# Nanobody changes against a DUF4325 domain-containing protein

The binder covered a mostly helical surface on a DUF4325 domain-containing protein from Bacteroidota, where hydrophobic side chains lay among charged ones. The binder was a 122-residue nanobody, numbered here sequentially rather than by an antibody scheme. Nothing was measured at the bench: all structures and binding effects were computed.

Target sequence: MMRIEFSNIGKQLSTRVAGAAMRRQIIQGIEKNEKVVFDFSGVEIVSNSFADECFAKLMIHFDLPVVKEHTTFQNASPFIKTVIANSFKERL

Starting binder: QVQLVESGGALVQPGGSLRLSCAASGFTFRDSAMRWYRQAPGKEREWVAGISPYRGDTSYEDSVEGRFTISRDDARNTVYLQMNSLKPEDTAVYYCTKYGRDPVTGKYRNYWGQGTQVTVSS

At the start, binder CDR1 met target E31 and H61 to D63, helped by framework residues Y37 and W47. CDR2 lay against target I60, E90 and R91. CDR3 spanned target I30 to N33 and F62 to H70. Every change below was made in the binder, on the best design so far, called the working design.

## Mutant 1: Y99->F/R109->Q

In CDR3, Y99 rested against target I30, E31, F62 and V66 and hydrogen-bonded to the I30 backbone. R109 had no stable contact. The predicted effect of Y99->F/R109->Q on affinity was beneficial, and this became the working design.

F99 kept the packing without the hydrogen bond, and Q109 stayed off the target. This largely nonpolar patch may need a ring more than a hydroxyl, although neither change was tested alone.

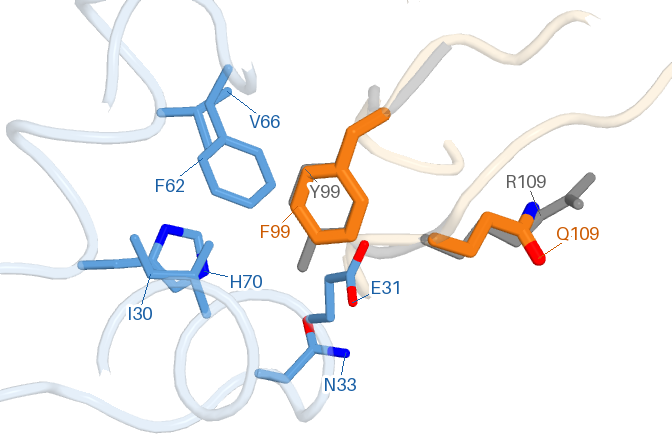
Y99->F/R109->Q near target I30, E31, F62 and V66, with old side chains gray, new ones orange and target residues blue. Each close-up shows one of several predicted models, with close polar atoms joined by dashes; the discussion ignores those that don't recur across predictions.

## Mutant 2: R35->M/S52->E

R35 in CDR1 formed a salt bridge with target E31, lay against H61 and hydrogen-bonded to its backbone. S52 in CDR2 touched target I60. We logged R35->M/S52->E with predicted affinity greatly worsened, and the working design stood.

No reliable pose emerged. Methionine cannot form the salt bridge, and glutamate would put a charge beside hydrophobic target I60, so either could have been responsible.

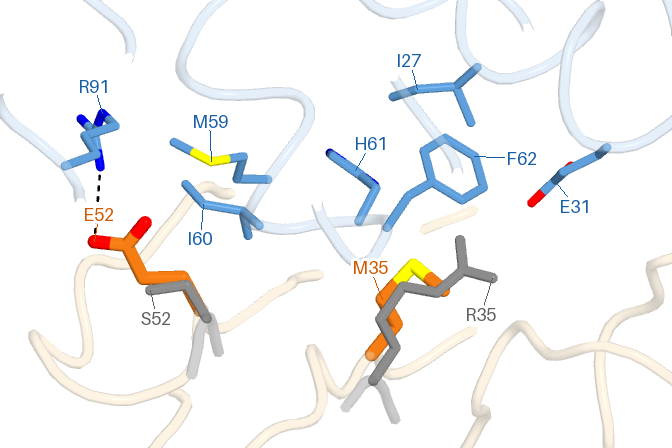
R35->M/S52->E with target E31, I60 and H61.

## Mutant 3: G50->E/F99->L

G50 in CDR2 grazed target I60, while F99 covered the patch around target F62. Our model suggested that G50->E/F99->L severely hindered recognition of the target, and the pair was dropped.

The binder could not be placed with confidence. Glutamate may have lacked room where glycine had been, and leucine offered less surface than the ring.

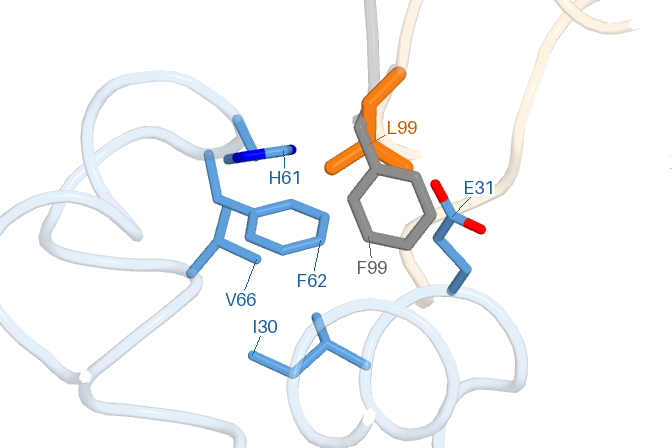
F99->L with target I30, E31, H61, F62 and V66.

## Mutant 4: I51->F/P53->Y/R55->Y

In CDR2, I51 brushed target I60 and P53 brushed M59. Binder R55 hydrogen-bonded to the backbone of target E90 and lay along R91 and L92. The computed effect of I51->F/P53->Y/R55->Y on affinity was strongly detrimental, so none was kept.

F51 made only slight contact. Y53 formed a backbone-to-backbone hydrogen bond with target M59 and packed against D63, L64 and P65, but Y55 had no lasting partner. Binder R35 gained a hydrogen bond to target H61 and binder Y54 reached L92, while binder Y37 and D57 let go of E31 and I60, respectively. The added aromatics probably shifted the fit at the expense of existing contacts.

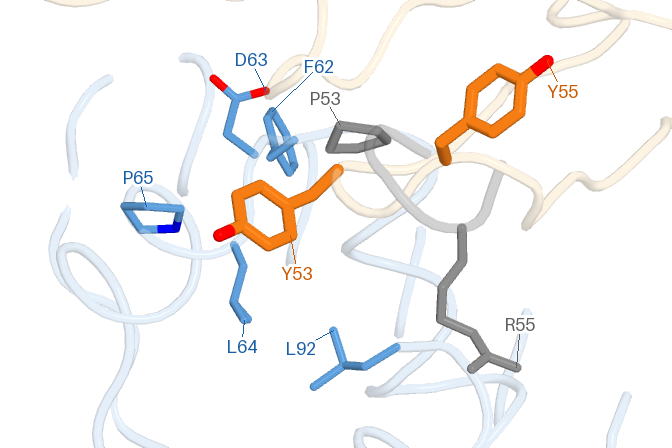
R55->Y and P53->Y near target D63, L64, P65 and L92, with the old binder laid onto the new pose.

## Mutant 5: F99->L

F99, which contacted target I30, E31, F62 and V66, was now changed alone. F99->L was logged with much lower predicted affinity, and phenylalanine stayed.

L99 still met target I30, F62 and V66 but no longer E31. Binder Y108 lost its hydrogen bond to target E69, binder R55 left L92, and the hydrogen bond from binder N110 to E31 moved to that residue's backbone. Hydrophobicity alone seemed insufficient here without the reach and flat face of a ring.

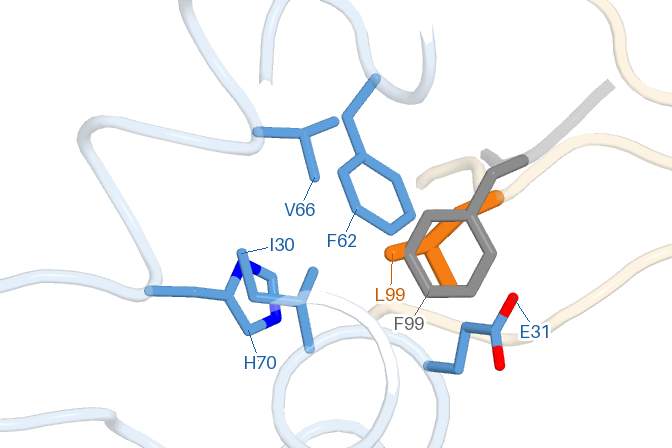
F99->L with target I30, E31, F62, V66 and H70.

## Mutant 6: S32->R/G50->I

S32 in CDR1 lightly touched target D63, as G50 did target I60. The model suggested that S32->R/G50->I greatly impaired recognition, and the working design was unchanged.

There was no trustworthy pose to inspect. Arginine could in principle pair with target D63, but branched isoleucine may not have fitted in the space left by glycine. Their effects could not be separated.

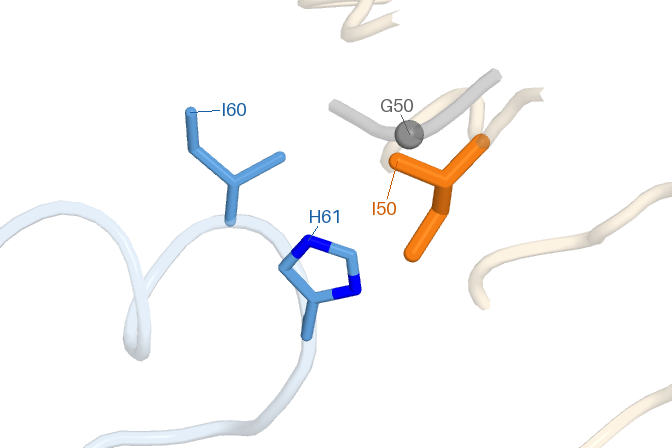
G50->I beside target I60 and H61.

## Mutant 7: R35->W

Binder R35 linked target E31, through its salt bridge, with target H61. The expected effect of R35->W on affinity was highly detrimental, and arginine was retained.

W35 kept the packing and backbone hydrogen bond at target H61 and added F62, while binder Y54 reached L92. However, the salt bridge disappeared, as did the hydrogen bond from binder N110 to E31. Extra packing apparently could not replace a positive partner for that glutamate.

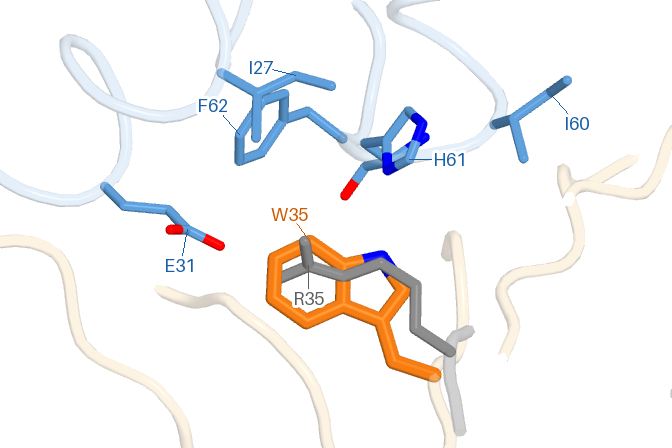
R35->W with target I27, E31, H61 and F62.

## Mutant 8: R35->K/S59->F/Y108->K

R35 held target E31 and H61, and S59 in CDR2 touched target I60. Y108 in CDR3 lay on target V66, E69 and H70, hydrogen-bonding to E69 and, through its backbone, to N33. We logged R35->K/S59->F/Y108->K with modelled affinity sharply worsened, and set it aside.

F59 packed against target K57 and I60. K108 hydrogen-bonded to target H70, and both it and binder R101 formed salt bridges with E69. Yet K35 kept only the bond to the target H61 backbone, and binder Y37 and D57 lost E31 and I60, respectively. Losing hold of E31 plausibly outweighed the gains, even with the charge at position 35 preserved.

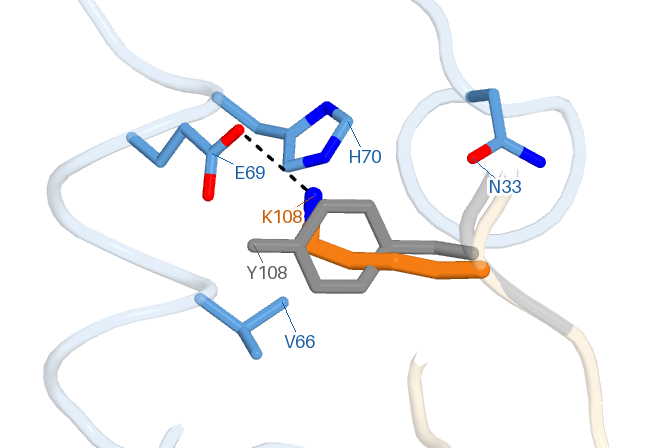
Y108->K with target N33, V66, E69 and H70.

## Mutant 9: F99->I/Q109->R

F99 sat against target I30, E31, F62 and V66, whereas Q109 had no regular partner. Our model suggested that F99->I/Q109->R strongly hindered recognition, and neither was carried forward.

The restored R109 remained off the target. I99 lost target E31, just as leucine had, and binder R55, Y108 and N110 lost the same contacts as in mutant 5. That resemblance pointed to the missing ring as the likelier cause.

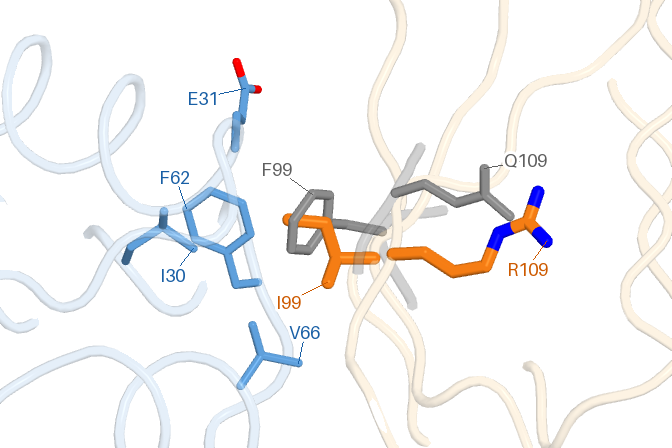
F99->I/Q109->R with target I30, E31, F62 and V66.

## Mutant 10: F99->R

This change put a long, charged side chain where F99 met target I30, E31, F62 and V66. The predicted effect of F99->R on affinity was detrimental, though less so than with leucine, and F99 remained.

R99 reached the whole patch and hydrogen-bonded to target N33 and the I30 backbone. Binder R35 gained F62, but binder R55 left L92 and Y108 lost its bond to E69. Arginine's length probably helped, while partly burying a charge among nonpolar residues carried a cost.

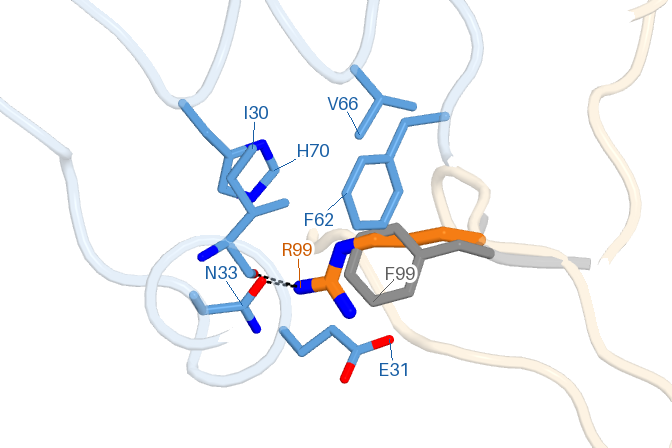
F99->R with target I30, E31, N33, F62 and V66.

## Mutant 11: G50->F/R55->Q

G50 lay just within reach of target I60, and R55 engaged target E90 to L92. G50->F/R55->Q was logged with a large fall in predicted affinity and was discarded.

The complex had no dependable pose. Glutamine would shorten and neutralize position 55, and phenylalanine might crowd position 50. Crowding would also fit mutants 3 and 6, though each carried a second change.

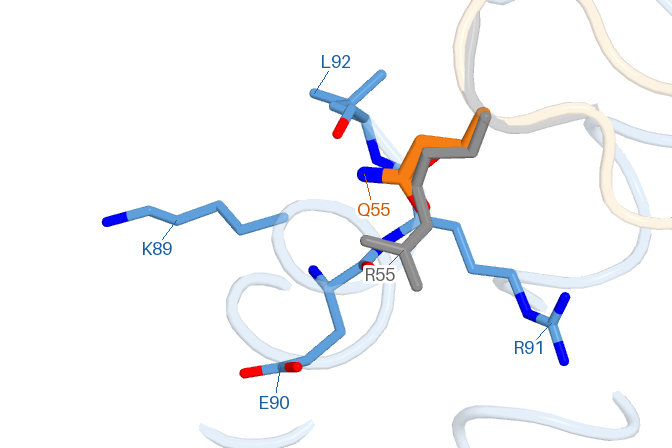
R55->Q near target E90, R91 and L92, with the mutant laid onto the earlier design's pose.

## Mutant 12: R55->G/F99->L

R55 held the end of the target chain at E90 to L92, and F99 covered the patch around target F62. Modelling suggested that R55->G/F99->L badly hindered recognition, so the working design stood.

No convincing placement was found. F99->L had been costly alone, and removing the R55 side chain may have loosened another part of the interface.

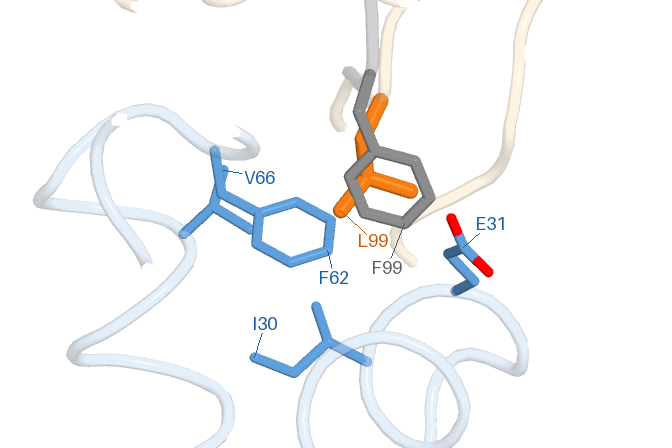
F99->L with target I30, E31, F62 and V66.

## Mutant 13: M34->L

M34 in CDR1 made only glancing contact with target I60. The computed effect of M34->L on affinity was beneficial, and it joined the working design.

L34 touched target I60 just as lightly. Binder Y54 gained packing against L92, and binder N110 lost its hydrogen bond to E31. These contacts did not clearly explain the gain. This position usually faces the nanobody core, so leucine may have adjusted how the loops were supported.

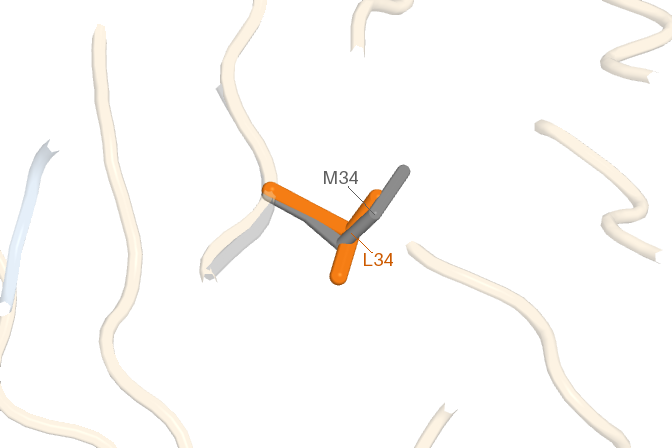
M34->L, with no target residue near enough to be drawn.

## Mutant 14: P53->M

P53 in CDR2 only skimmed target M59. We logged P53->M with predicted affinity roughly maintained, and the working design kept proline.

M53 packed against target M59, D63 and L64, while binder R55 came close to the like charge of target R91. That repulsion, or the cost of ordering a flexible side chain, may have cancelled the added packing.

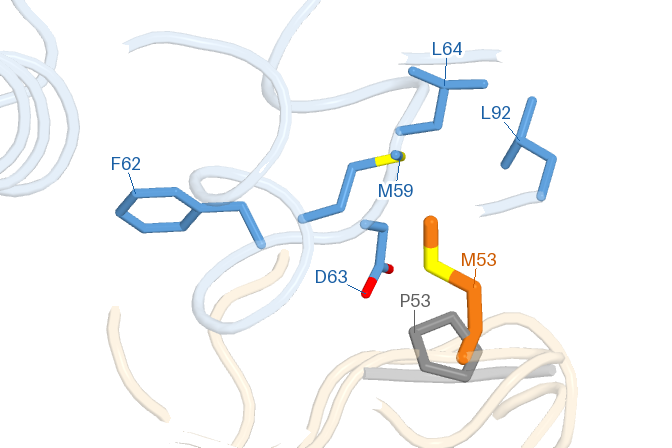
P53->M with target M59, D63 and L64.

## Mutant 15: P53->L/Y54->L/Y108->F

P53 grazed target M59, and neighboring Y54 rested on target L92. Y108 lay across target V66, E69 and H70, with a hydrogen bond to E69. Our model suggested that P53->L/Y54->L/Y108->F greatly weakened recognition, and the set was not kept.

L53 added no packing, L54 fell out of contact, and F108 kept its packing but lost the E69 bond. Binder R101 gained a salt bridge to target E69, and binder N110 bonded to E31 again. The loss of either tyrosine could have mattered, but neither was isolated.

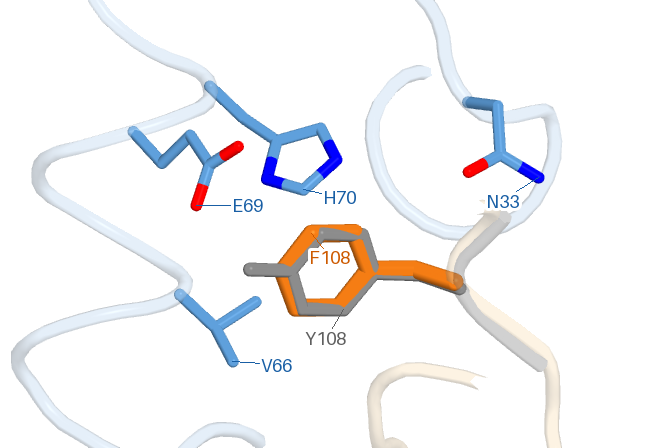
Y108->F with target N33, V66, E69 and H70.

## Mutant 16: D31->R/P53->G/N110->S

Binder D31 in CDR1, P53 in CDR2 and N110 in CDR3 made marginal contact with target D63, M59 and E31, respectively. The predicted effect of D31->R/P53->G/N110->S on affinity was beneficial, and all three entered the working design.

R31 only brushed target D63, and G53 and S110 had no stable contacts. Binder Y54 now packed against target L64 and hydrogen-bonded to its backbone, while binder Y108 lost its bonds to N33 and E69. Glycine may have let CDR2 seat Y54 more closely, and arginine may have eased repulsion near D63, but no single change could be credited.

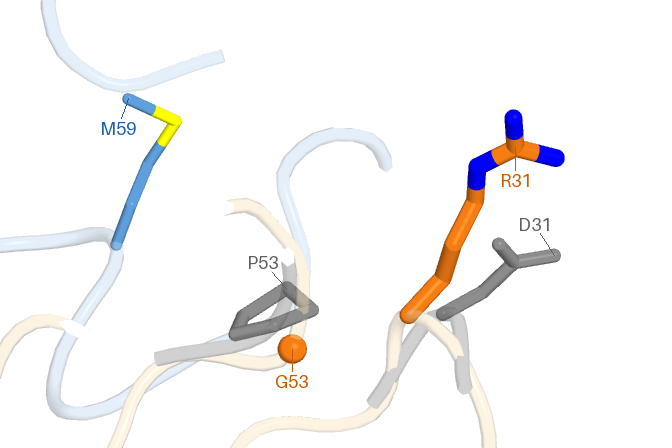
D31->R and P53->G with target M59.

## The resulting design

Mutant 16 was the best overall, carrying D31->R/M34->L/P53->G/Y99->F/R109->Q/N110->S. It was predicted to bind far better than the starting nanobody, with a confidently modelled interface.

Final binder: QVQLVESGGALVQPGGSLRLSCAASGFTFRRSALRWYRQAPGKEREWVAGISGYRGDTSYEDSVEGRFTISRDDARNTVYLQMNSLKPEDTAVYYCTKFGRDPVTGKYQSYWGQGTQVTVSS

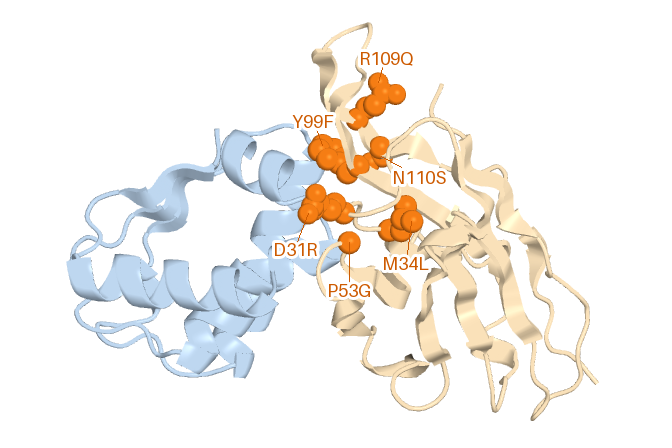
The whole final complex, with the target pale blue, the binder pale orange and side chains that differ from the start as orange spheres.

## What this target wants from a binder

The predictions favored an aromatic ring at binder position 99, against target I30, E31, F62 and V66, with phenylalanine in the best design. They also favored arginine at 35, linking target E31 and H61. Single changes supported both preferences, as well as leucine at 34, which probably acted indirectly.

Evidence elsewhere came from combined changes. It favored keeping binder Y54 against target M59, L64 and L92, binder R55 along E90 to L92, and binder Y108 over V66, E69 and H70. Position 53 accepted methionine and was glycine in the best design. Binder A33, Y37, W47, D57 and K98 also carried the interface but were never varied; the last two formed salt bridges with target R91 and D63.

The predictions argued against shorter aliphatic or charged side chains at 99 and against giving up the salt bridge to target E31. Less certainly, they disfavored replacing binder G50 with anything bulky. Extra contacts were a poor guide, since several mutants gained them and still lost predicted affinity, while the favored designs all preserved the E31 salt bridge and the aromatic packing at 99.